The target is the ethanolamine utilization protein EutN, from a bacterium of the candidate phyla.

Target sequence: MLHVTERAKEALLEKKRSANIGNANVALRLAPLSGGRLALVADSPRAGDQVVTYKESTVLLVDAELSGSILAGRTVDCRPAEDGRLEVVVTNSAA

Starting antibody Fv, with each chain numbered sequentially: VH: DVQLQESGPSLVKPSQTLSLTCSVTGDSVSSNVWSWIRKFPGNRLEYMGYVYLEGDTDYNPSLKSRISITRDTSKNQYYLDLNSVTTEDTATYYCANFPFKYWGQGTLVTVSA VL: DIVLTQSPATLSVTPGNSVSLSCRASQSVGLWLHWYQQKSHESPRLLIKFASFRVSGIPSRFSGSGSGTDFTLSINSVETEDFGMYFCQQIGSEVPTFGGGTKLEIK

Structure prediction before any mutation:
């Protein structure tokens, strides 16, 4: 199971609101990029997703293969990047 | 079901800009990371770049001075502009999501005087 | 750039037999390695993502294994529809790269 920090949950909620995702069936999904980096896209839940909630809102969806194997037991944190993107950072342990 | 379709010219002269459009159906351009890939004669595949959330981009450094990838969410399209082309840019160009599950049919672009 | 070397370049097989295709990376890519099939005049088709995860709709006779620098695509009981080119592709480095391909052909 992929862990998500309180700081990341708060940043994801803010990003969901600023992206104007008002449809209850759409949330941010963690998507792989080059270099082992991760980004966010808008998507609906799929079977097997790890669903992350914060303040009764779905703030992150993670594919089973990401949360269950590649990123299993690791921690996701998020911070604003210099260029305005939300930077997703992954560590080996809860920090 | 997601479908991608490339459109644009099949012939471009050296030093001009190659401009292609990818039309996306069955998904929103905001729901994925969208890329351009090309296949040279001799079956060599090359990643060119992608565009994602709110217009952020990443480009192959070998192309970074010449490439621009943009999108238009209202038309559900994204675009490739490759400046200052040479005959070495002759290739089949594909649009695809990243990491490349959905592909267009590809369009051959020949760069010739 | 990380070079992906695929071997053999051509693999001849009688339908019903099993094969293994090799992909070797010049530097570690962890599990960030995908496999594609491309038949003549078609676009690539994603088979395996993240070294071992078969994409929905891909027959179970396809499987992937490996990590780091050495990866294998296995096809158990090859069928006539399986003939074509197979490419590995990595996203573990800043610049995604593709292997040169293995042609799977009828023996």
């Amino acid at each position: 199971m992929l862990h998500v920090t309180e700081r990341a949950k708060e940043a994801l909620l803010e990003k969901k609101r600023s992206a104007n995702i008002g449809n209850a069936n759409v949330a941010l999904r963690l998507a792989p990029l080059s270099g082992g980096r991760l980004a966010l896209v808008a998507d609906s839940p799929r079977a097997g997703d790890q669903v992350v909630t914060y303040k009764e809102s779905t703030v992150l969806l993670v594919d089973a293969e990401l949360s269950g194997s590649i990123l299993a037991g690791r921690t996701v944190d998020c911070r604003p990047a210099e260029d305005g993107r939300l930077e997703v950072v992954v560590t080996n342990s809860a920090a | 079901d997601v479908q991608l379709q490339e459109s644009g010219p099949s012939l471009v002269k050296p030093s001009q800009t190659l401009s292609l459009t990818c039309s996306v159906t069955g998904d929103s351009v905001s729901s994925n990371v969208w890329s351009w890939i090309r296949k040279f004669p001799g079956n060599r595949l090359e990643y060119m770049g992608y565009v994602y959330l709110e217009g952020d981009t990443d480009y192959n450094p070998s192309l970074k001075s010449r490439i621009s990838i943009t999108r238009d969410t209202s038309k559900n399209q994204y675009y490739l502009d490759l400046n200052s082309v040479t005959t070495e840019d002759t290739a089949t160009y594909y649009c695809a999501n990243f990491p490349f599950k959905y592909w267009g049919q590809g369009t051959l672009v020949t760069v010739s005087a | 750039d990380i070079v992906l070397t695929q071997s053999p370049a051509t693999l001849s097989v009688t339908p019903g037999n099993s094969v293994s295709l090799s992909c070797r990376a010049s530097q570690s890519v962890g599990l960030w390695l995908h496999w594609y099939q491309q038949k003549s005049h078609e676009s690539p088709r994603l088979l395996i993502k993240f070294a071992s995860f078969r994409v929905s709709g891909i027959p179970s006779r396809f499987s992937g294994s490996g990590s780091g620098t050495d990866f294998t695509l296995s096809i158990n009981s090859v069928e006539t529809e399986d003939f074509g080119m197979y490419f590995c592709q990595q996203i573990g480095s800043e610049v995604p790269t593709f292997g040169g391909g293995t042609k799977l052909e009828i023996k």

All structures and outcomes here come from computed predictions of the interface, and none has been tested by experiment.

## Trial 1: light-chain Phe53 and Gly92

With serine in place of light-chain Phe53 and valine in place of light-chain Gly92, the design scored about level with the start. Serine still touched the target's Glu65 but fell short of Ser69, while Val92 made a backbone hydrogen bond with the target's Gly35. Heavy-chain Tyr50 lost its hydrogen bonds to the target's Ser34 and Arg37. Gains and losses may have cancelled, and the start remained the current lead.

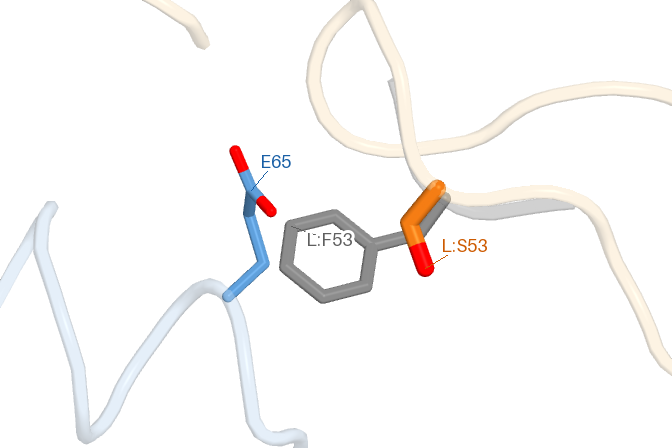
Serine (orange) in place of light-chain Phe53 (gray) beside the target's Glu65 (blue), with the old binder laid onto the new pose. Only one of the repeated predictions is pictured each time, with dashes for its possible hydrogen bonds; the text follows the consensus of the predictions, so the two can differ.

## Trial 2: heavy-chain Val33 and Phe98

Leucine in place of heavy-chain Val33, together with tryptophan in place of heavy-chain Phe98, was superior by the score. Valine had touched only the target's Leu33, whereas the longer leucine also reached Ala39 and Val41. In CDR-H3, phenylalanine had lain against the target's Pro32, Leu33 and Ser34. Tryptophan instead covered Arg29, Ala31, Pro32 and Val41, and hydrogen-bonded to the Pro32 backbone, something a phenyl ring cannot do. Fuller coverage of these largely nonpolar strands probably helped, and the pair became the current lead.

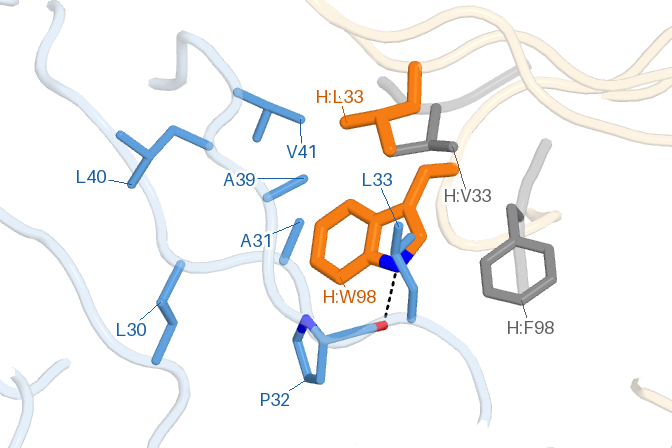
Leucine in place of heavy-chain Val33 and tryptophan in place of heavy-chain Phe98, with the target's Ala31, Pro32, Leu33, Ala39 and Val41.

## Trial 3: light-chain Trp32 and Ser93

This trial put isoleucine in place of light-chain Trp32 and arginine in place of light-chain Ser93, and was far inferior by the score. No reliable complex emerged. Tryptophan had spanned the target's Pro32 and its helical Leu66, Ile70 and Leu71, a patch probably too broad for isoleucine. Ser93 had bonded backbone to backbone with the target's Gly35, where arginine's bulk may have been awkward.

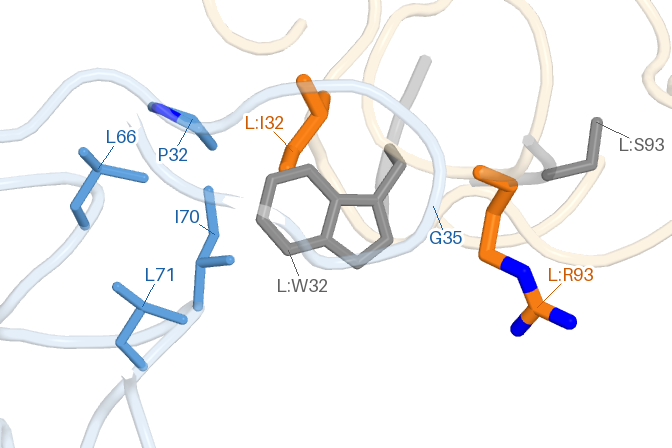
Isoleucine in place of light-chain Trp32 and arginine in place of light-chain Ser93, with the target's Pro32, Gly35, Leu66, Ile70 and Leu71.

## Trial 4: heavy-chain Leu33 and light-chain Phe53

Glutamate in place of heavy-chain Leu33 and leucine in place of light-chain Phe53 gave a design far inferior to the current lead. Its placement on the target was uncertain. Burying a charge against the target's nonpolar Leu33, Ala39 and Val41 would be costly. That makes glutamate the likelier cause, especially as light-chain position 53 had tolerated serine earlier.

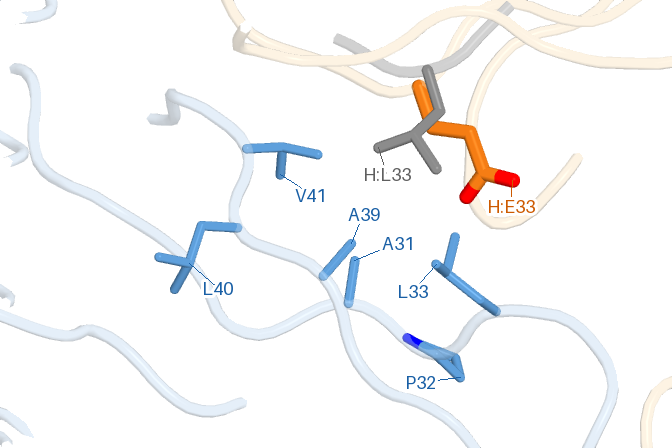
Glutamate in place of heavy-chain Leu33, near the target's Leu33, Ala39 and Val41.

## Trial 5: light-chain Trp32 and Phe50

The score rated phenylalanine in place of light-chain Trp32, with leucine in place of light-chain Phe50, far inferior. Both smaller side chains retained only the target's Ile70. Position 32 let go of Pro32, Leu66 and Leu71, and position 50 of Glu65 and Leu66. Heavy-chain contacts weakened too. Nonpolar character alone seemed insufficient on this helix without the reach of the larger rings.

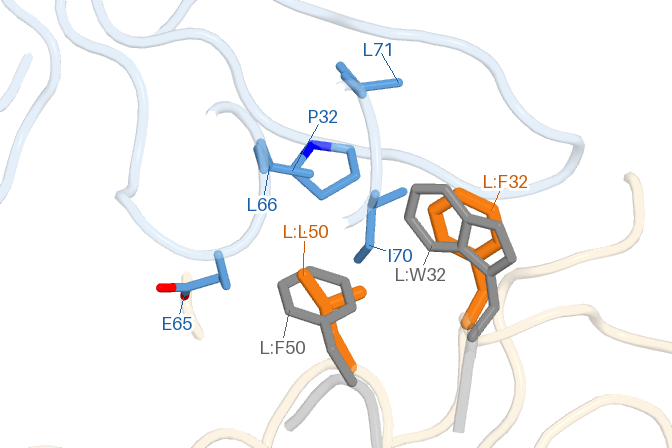
Phenylalanine in place of light-chain Trp32 and leucine in place of light-chain Phe50, with the target's Pro32, Glu65, Leu66, Ile70 and Leu71.

## Trial 6: light-chain Phe53 and Ser93

Aspartate in place of light-chain Phe53 came with tyrosine in place of light-chain Ser93, and the result was far inferior by the score. The model found no dependable binding arrangement. Aspartate could have repelled the target's Glu65, which phenylalanine had rested against. Tyrosine, like arginine before it, may have crowded the target's Gly35 loop.

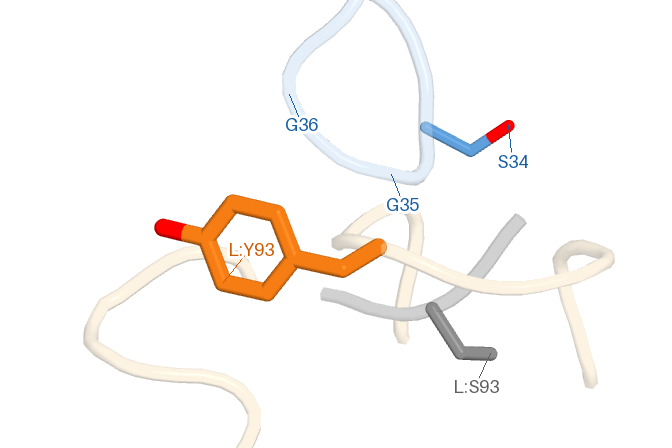
Tyrosine in place of light-chain Ser93 near the target's Ser34, Gly35 and Gly36, with the variant laid onto the earlier design's pose.

## Trial 7: heavy-chain Ser31 and Asp58

With aspartate in place of heavy-chain Ser31 and asparagine in place of heavy-chain Asp58, the design scored as inferior. Asp31 lost serine's backbone hydrogen bond to the target's Ala42, although heavy-chain Asn32 picked one up, and it sat near the like-charged target Asp43. Neutral Asn58 gave up the salt bridge with the target's Arg37. Both changes plausibly worsened the charge match.

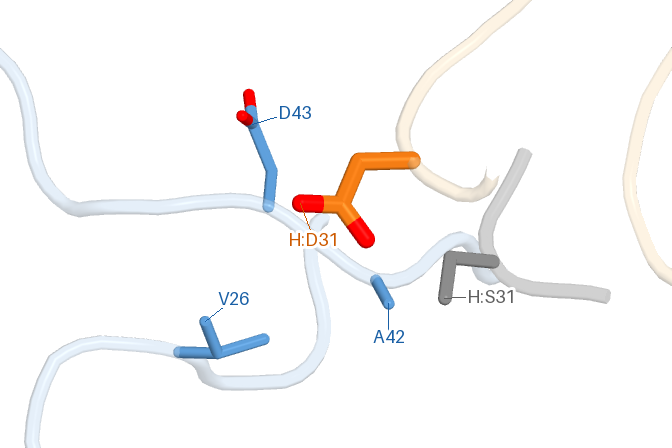
Aspartate in place of heavy-chain Ser31, beside the target's Ala42 and Asp43.

## Trial 8: heavy-chain Leu53 and light-chain Pro96

Lysine in place of heavy-chain Leu53, plus histidine in place of light-chain Pro96, proved far inferior by the score. The antibody could not be positioned with confidence. Leucine had leaned on the target's Val41, a poor partner for a charged group, and the target's Lys15 and Arg85 lay nearby. Histidine also added polar bulk where proline had met the target's Ser34. Either could have been responsible.

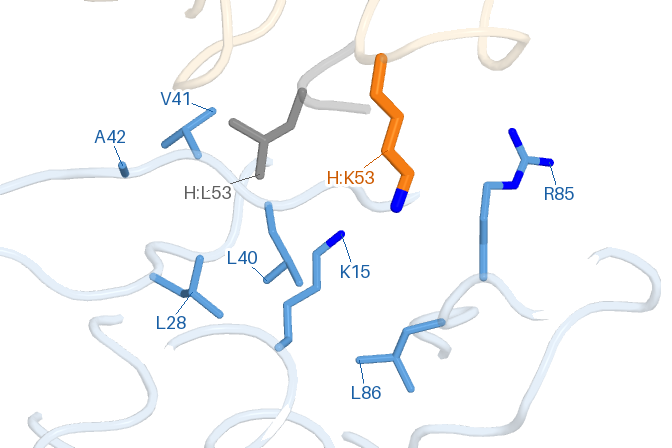
Lysine in place of heavy-chain Leu53 near the target's Lys15, Val41 and Arg85, with the variant laid onto the earlier design's pose.

## Trial 9: heavy-chain Glu54 and light-chain Gly92

Arginine in place of heavy-chain Glu54 and leucine in place of light-chain Gly92 left the design far inferior to the current lead. No trustworthy complex was predicted. Glutamate had formed a salt bridge with the target's Lys15, so arginine may have introduced repulsion. Leucine might have crowded the target's Gly35, although valine had been tolerated at that light-chain position.

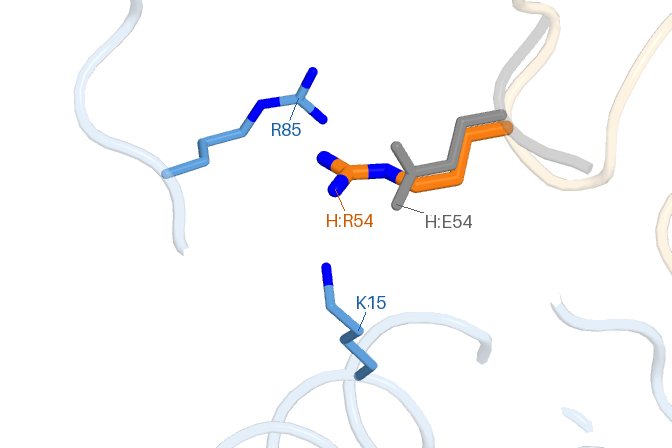
Arginine in place of heavy-chain Glu54, near the target's Lys15 and Arg85.

## Trial 10: heavy-chain Ser31 and Asn32

This trial, with leucine in place of heavy-chain Ser31 and aspartate in place of heavy-chain Asn32, was inferior by the score. Leucine touched the target's Ala42 but lacked serine's backbone hydrogen bond. Asparagine had nestled against the target's Val41, which aspartate only grazed. The bulk and charge may have eased CDR-H1 away from the strand.

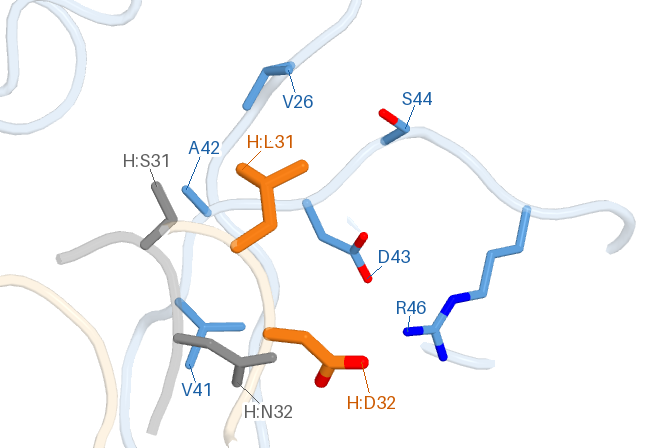
Leucine in place of heavy-chain Ser31 and aspartate in place of heavy-chain Asn32, with the target's Val41, Ala42 and Asp43.

## Trial 11: heavy-chain Ser31 and light-chain Phe50

Threonine in place of heavy-chain Ser31, paired with aspartate in place of light-chain Phe50, scored as far inferior. Even threonine lost the backbone hydrogen bond to the target's Ala42, suggesting little room for anything larger than serine. Asp50 kept the target's Ile70 but lost Glu65 and Leu66. A short acid seemed a poor match for a nonpolar patch bordered by glutamate.

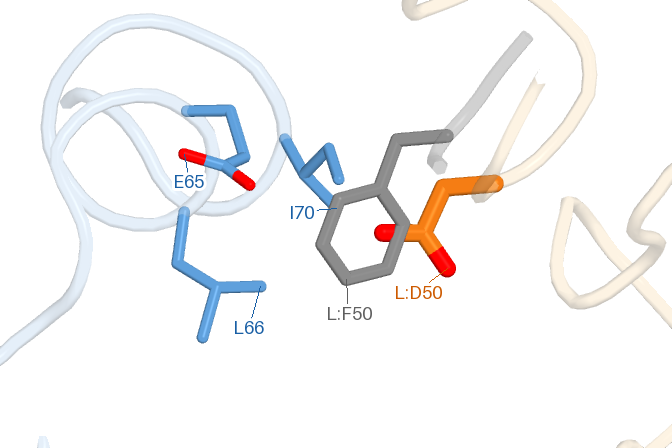
Aspartate in place of light-chain Phe50, with the target's Glu65, Leu66 and Ile70.

## Trial 12: heavy-chain Glu54 and light-chain Ser93

Aspartate in place of heavy-chain Glu54 and glycine in place of light-chain Ser93 made a design superior by the score, which became the current lead. The shorter acid lost the salt bridge with the target's Lys15 and made no lasting contact, so that bridge appeared dispensable. Glycine preserved the backbone hydrogen bond to the target's Gly35. The contacts did not explain the gain, though glycine's flexibility may have let CDR-L3 settle more easily.

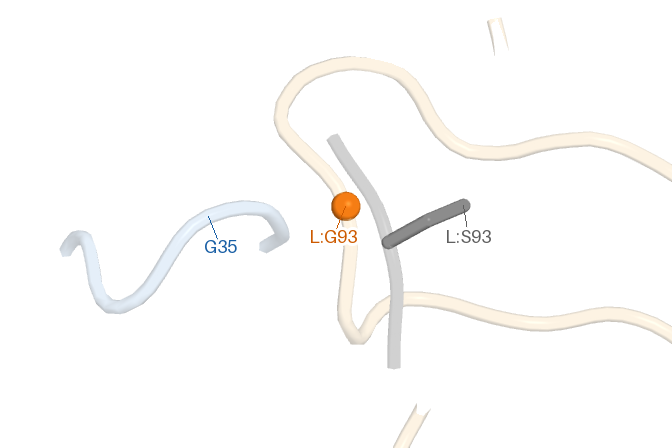
Glycine in place of light-chain Ser93, beside the target's Gly35.

## Trial 13: light-chain Lys49 and Ile91

The score was about unchanged by arginine in place of light-chain Lys49 and leucine in place of light-chain Ile91. Position 49, in the framework, traded a salt bridge with the target's Glu65 for one with Asp63. Leucine reproduced isoleucine's contacts with the target's Ser34 and Gly35. Light-chain Trp32 slipped off the target's Leu66 and Leu71 without evident cost. Neither substitution was kept.

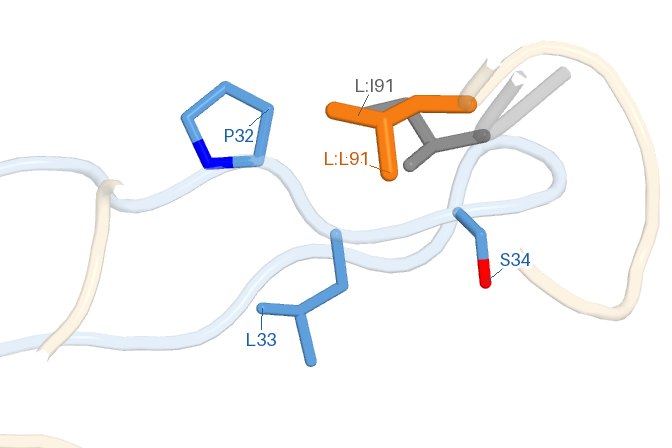
Leucine in place of light-chain Ile91, with the target's Pro32, Leu33 and Ser34.

## Trial 14: heavy-chain Leu53 and light-chain Pro96

With methionine in place of heavy-chain Leu53 and leucine in place of light-chain Pro96, the design was superior by the score. Methionine maintained the contact with the target's Val41, while leucine only brushed Ser34, where proline had sat snugly. Heavy-chain Tyr52 gained the target's Ala39 and light-chain Ile91 gained its Leu33. In exchange, Ile91 lost its bond to the target's Gly35, and heavy-chain Leu33 lost Val41. This repacking may explain the gain, and both substitutions joined the current lead.

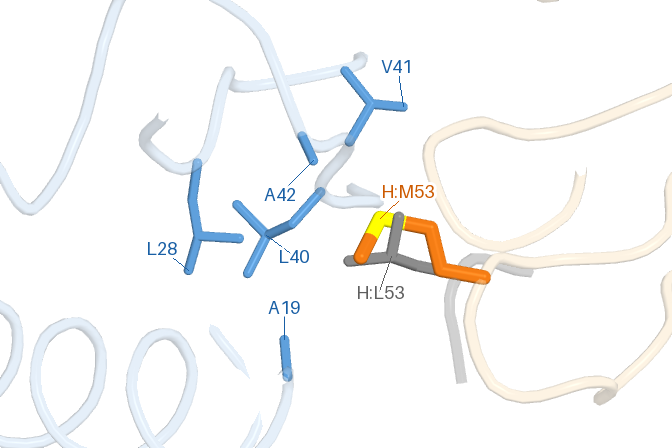
Methionine in place of heavy-chain Leu53, with the target's Ala19, Leu28, Leu40, Val41 and Ala42.

## Trial 15: heavy-chain Leu33 and light-chain Leu96

Tryptophan in place of heavy-chain Leu33 and glutamine in place of light-chain Leu96 came out far inferior by the score. The prediction yielded no convincing complex. Leucine had fitted against the target's Leu33 and Ala39, where tryptophan may have been too large. Glutamine's polarity near the target's Ser34 could also have contributed.

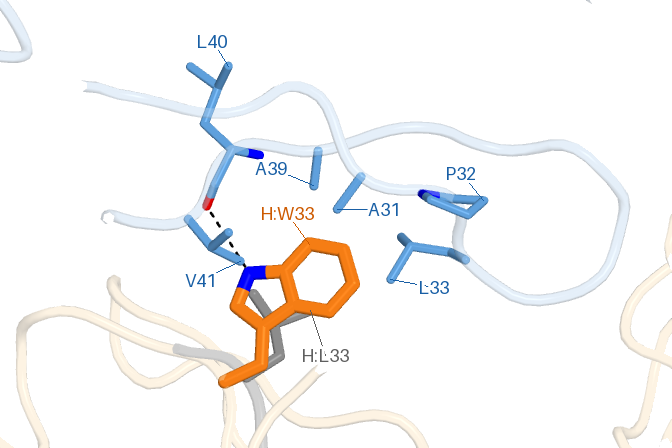
Tryptophan in place of heavy-chain Leu33, near the target's Leu33, Ala39 and Val41.

## What the target wants

The best design came from trial 14 and was far superior to the start by the score, with a confidently predicted interface. It carried heavy-chain Leu33, Met53, Asp54 and Trp98, plus light-chain Gly93 and Leu96.

Final sequence: VH: DVQLQESGPSLVKPSQTLSLTCSVTGDSVSSNLWSWIRKFPGNRLEYMGYVYMDGDTDYNPSLKSRISITRDTSKNQYYLDLNSVTTEDTATYYCANWPFKYWGQGTLVTVSA VL: DIVLTQSPATLSVTPGNSVSLSCRASQSVGLWLHWYQQKSHESPRLLIKFASFRVSGIPSRFSGSGSGTDFTLSINSVETEDFGMYFCQQIGGEVLTFGGGTKLEIK

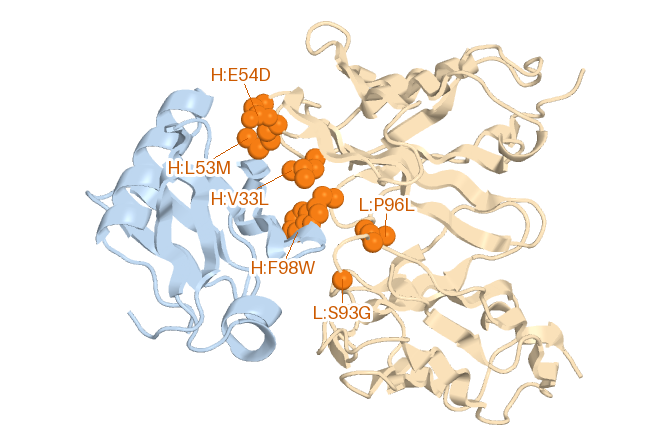
The final complex, with the target pale blue, the binder pale orange and side chains that differ from the start as orange spheres.

Substitutions came in pairs, so individual preferences remain inferences. On the target's strands, the predictions favor nonpolar coverage from the heavy chain: Trp98 over Ala31 and Val41, bonded to the Pro32 backbone, a medium-sized leucine at position 33, tyrosines at 50 and 52, and methionine at 53. On the target's helix, they favor large aromatics, light-chain Trp32 and Phe50, against Leu66 and Ile70.

Around the edges, they favor small residues where backbones meet, with heavy-chain Ser31 at the target's Ala42 and light-chain Gly93 at its Gly35. They also favor complementary charges: heavy-chain Asp58 and light-chain Glu94 facing the target's Arg37, and a basic residue at light-chain 49 near its Glu65 or Asp63.

The predictions argue against charges on the nonpolar patches, acids beside the target's Asp43 or Glu65, and bases near its Lys15. They also disfavor shrinking light-chain Trp32 and Phe50, or adding bulk at heavy-chain 31, light-chain 93 or, beyond leucine, heavy-chain 33.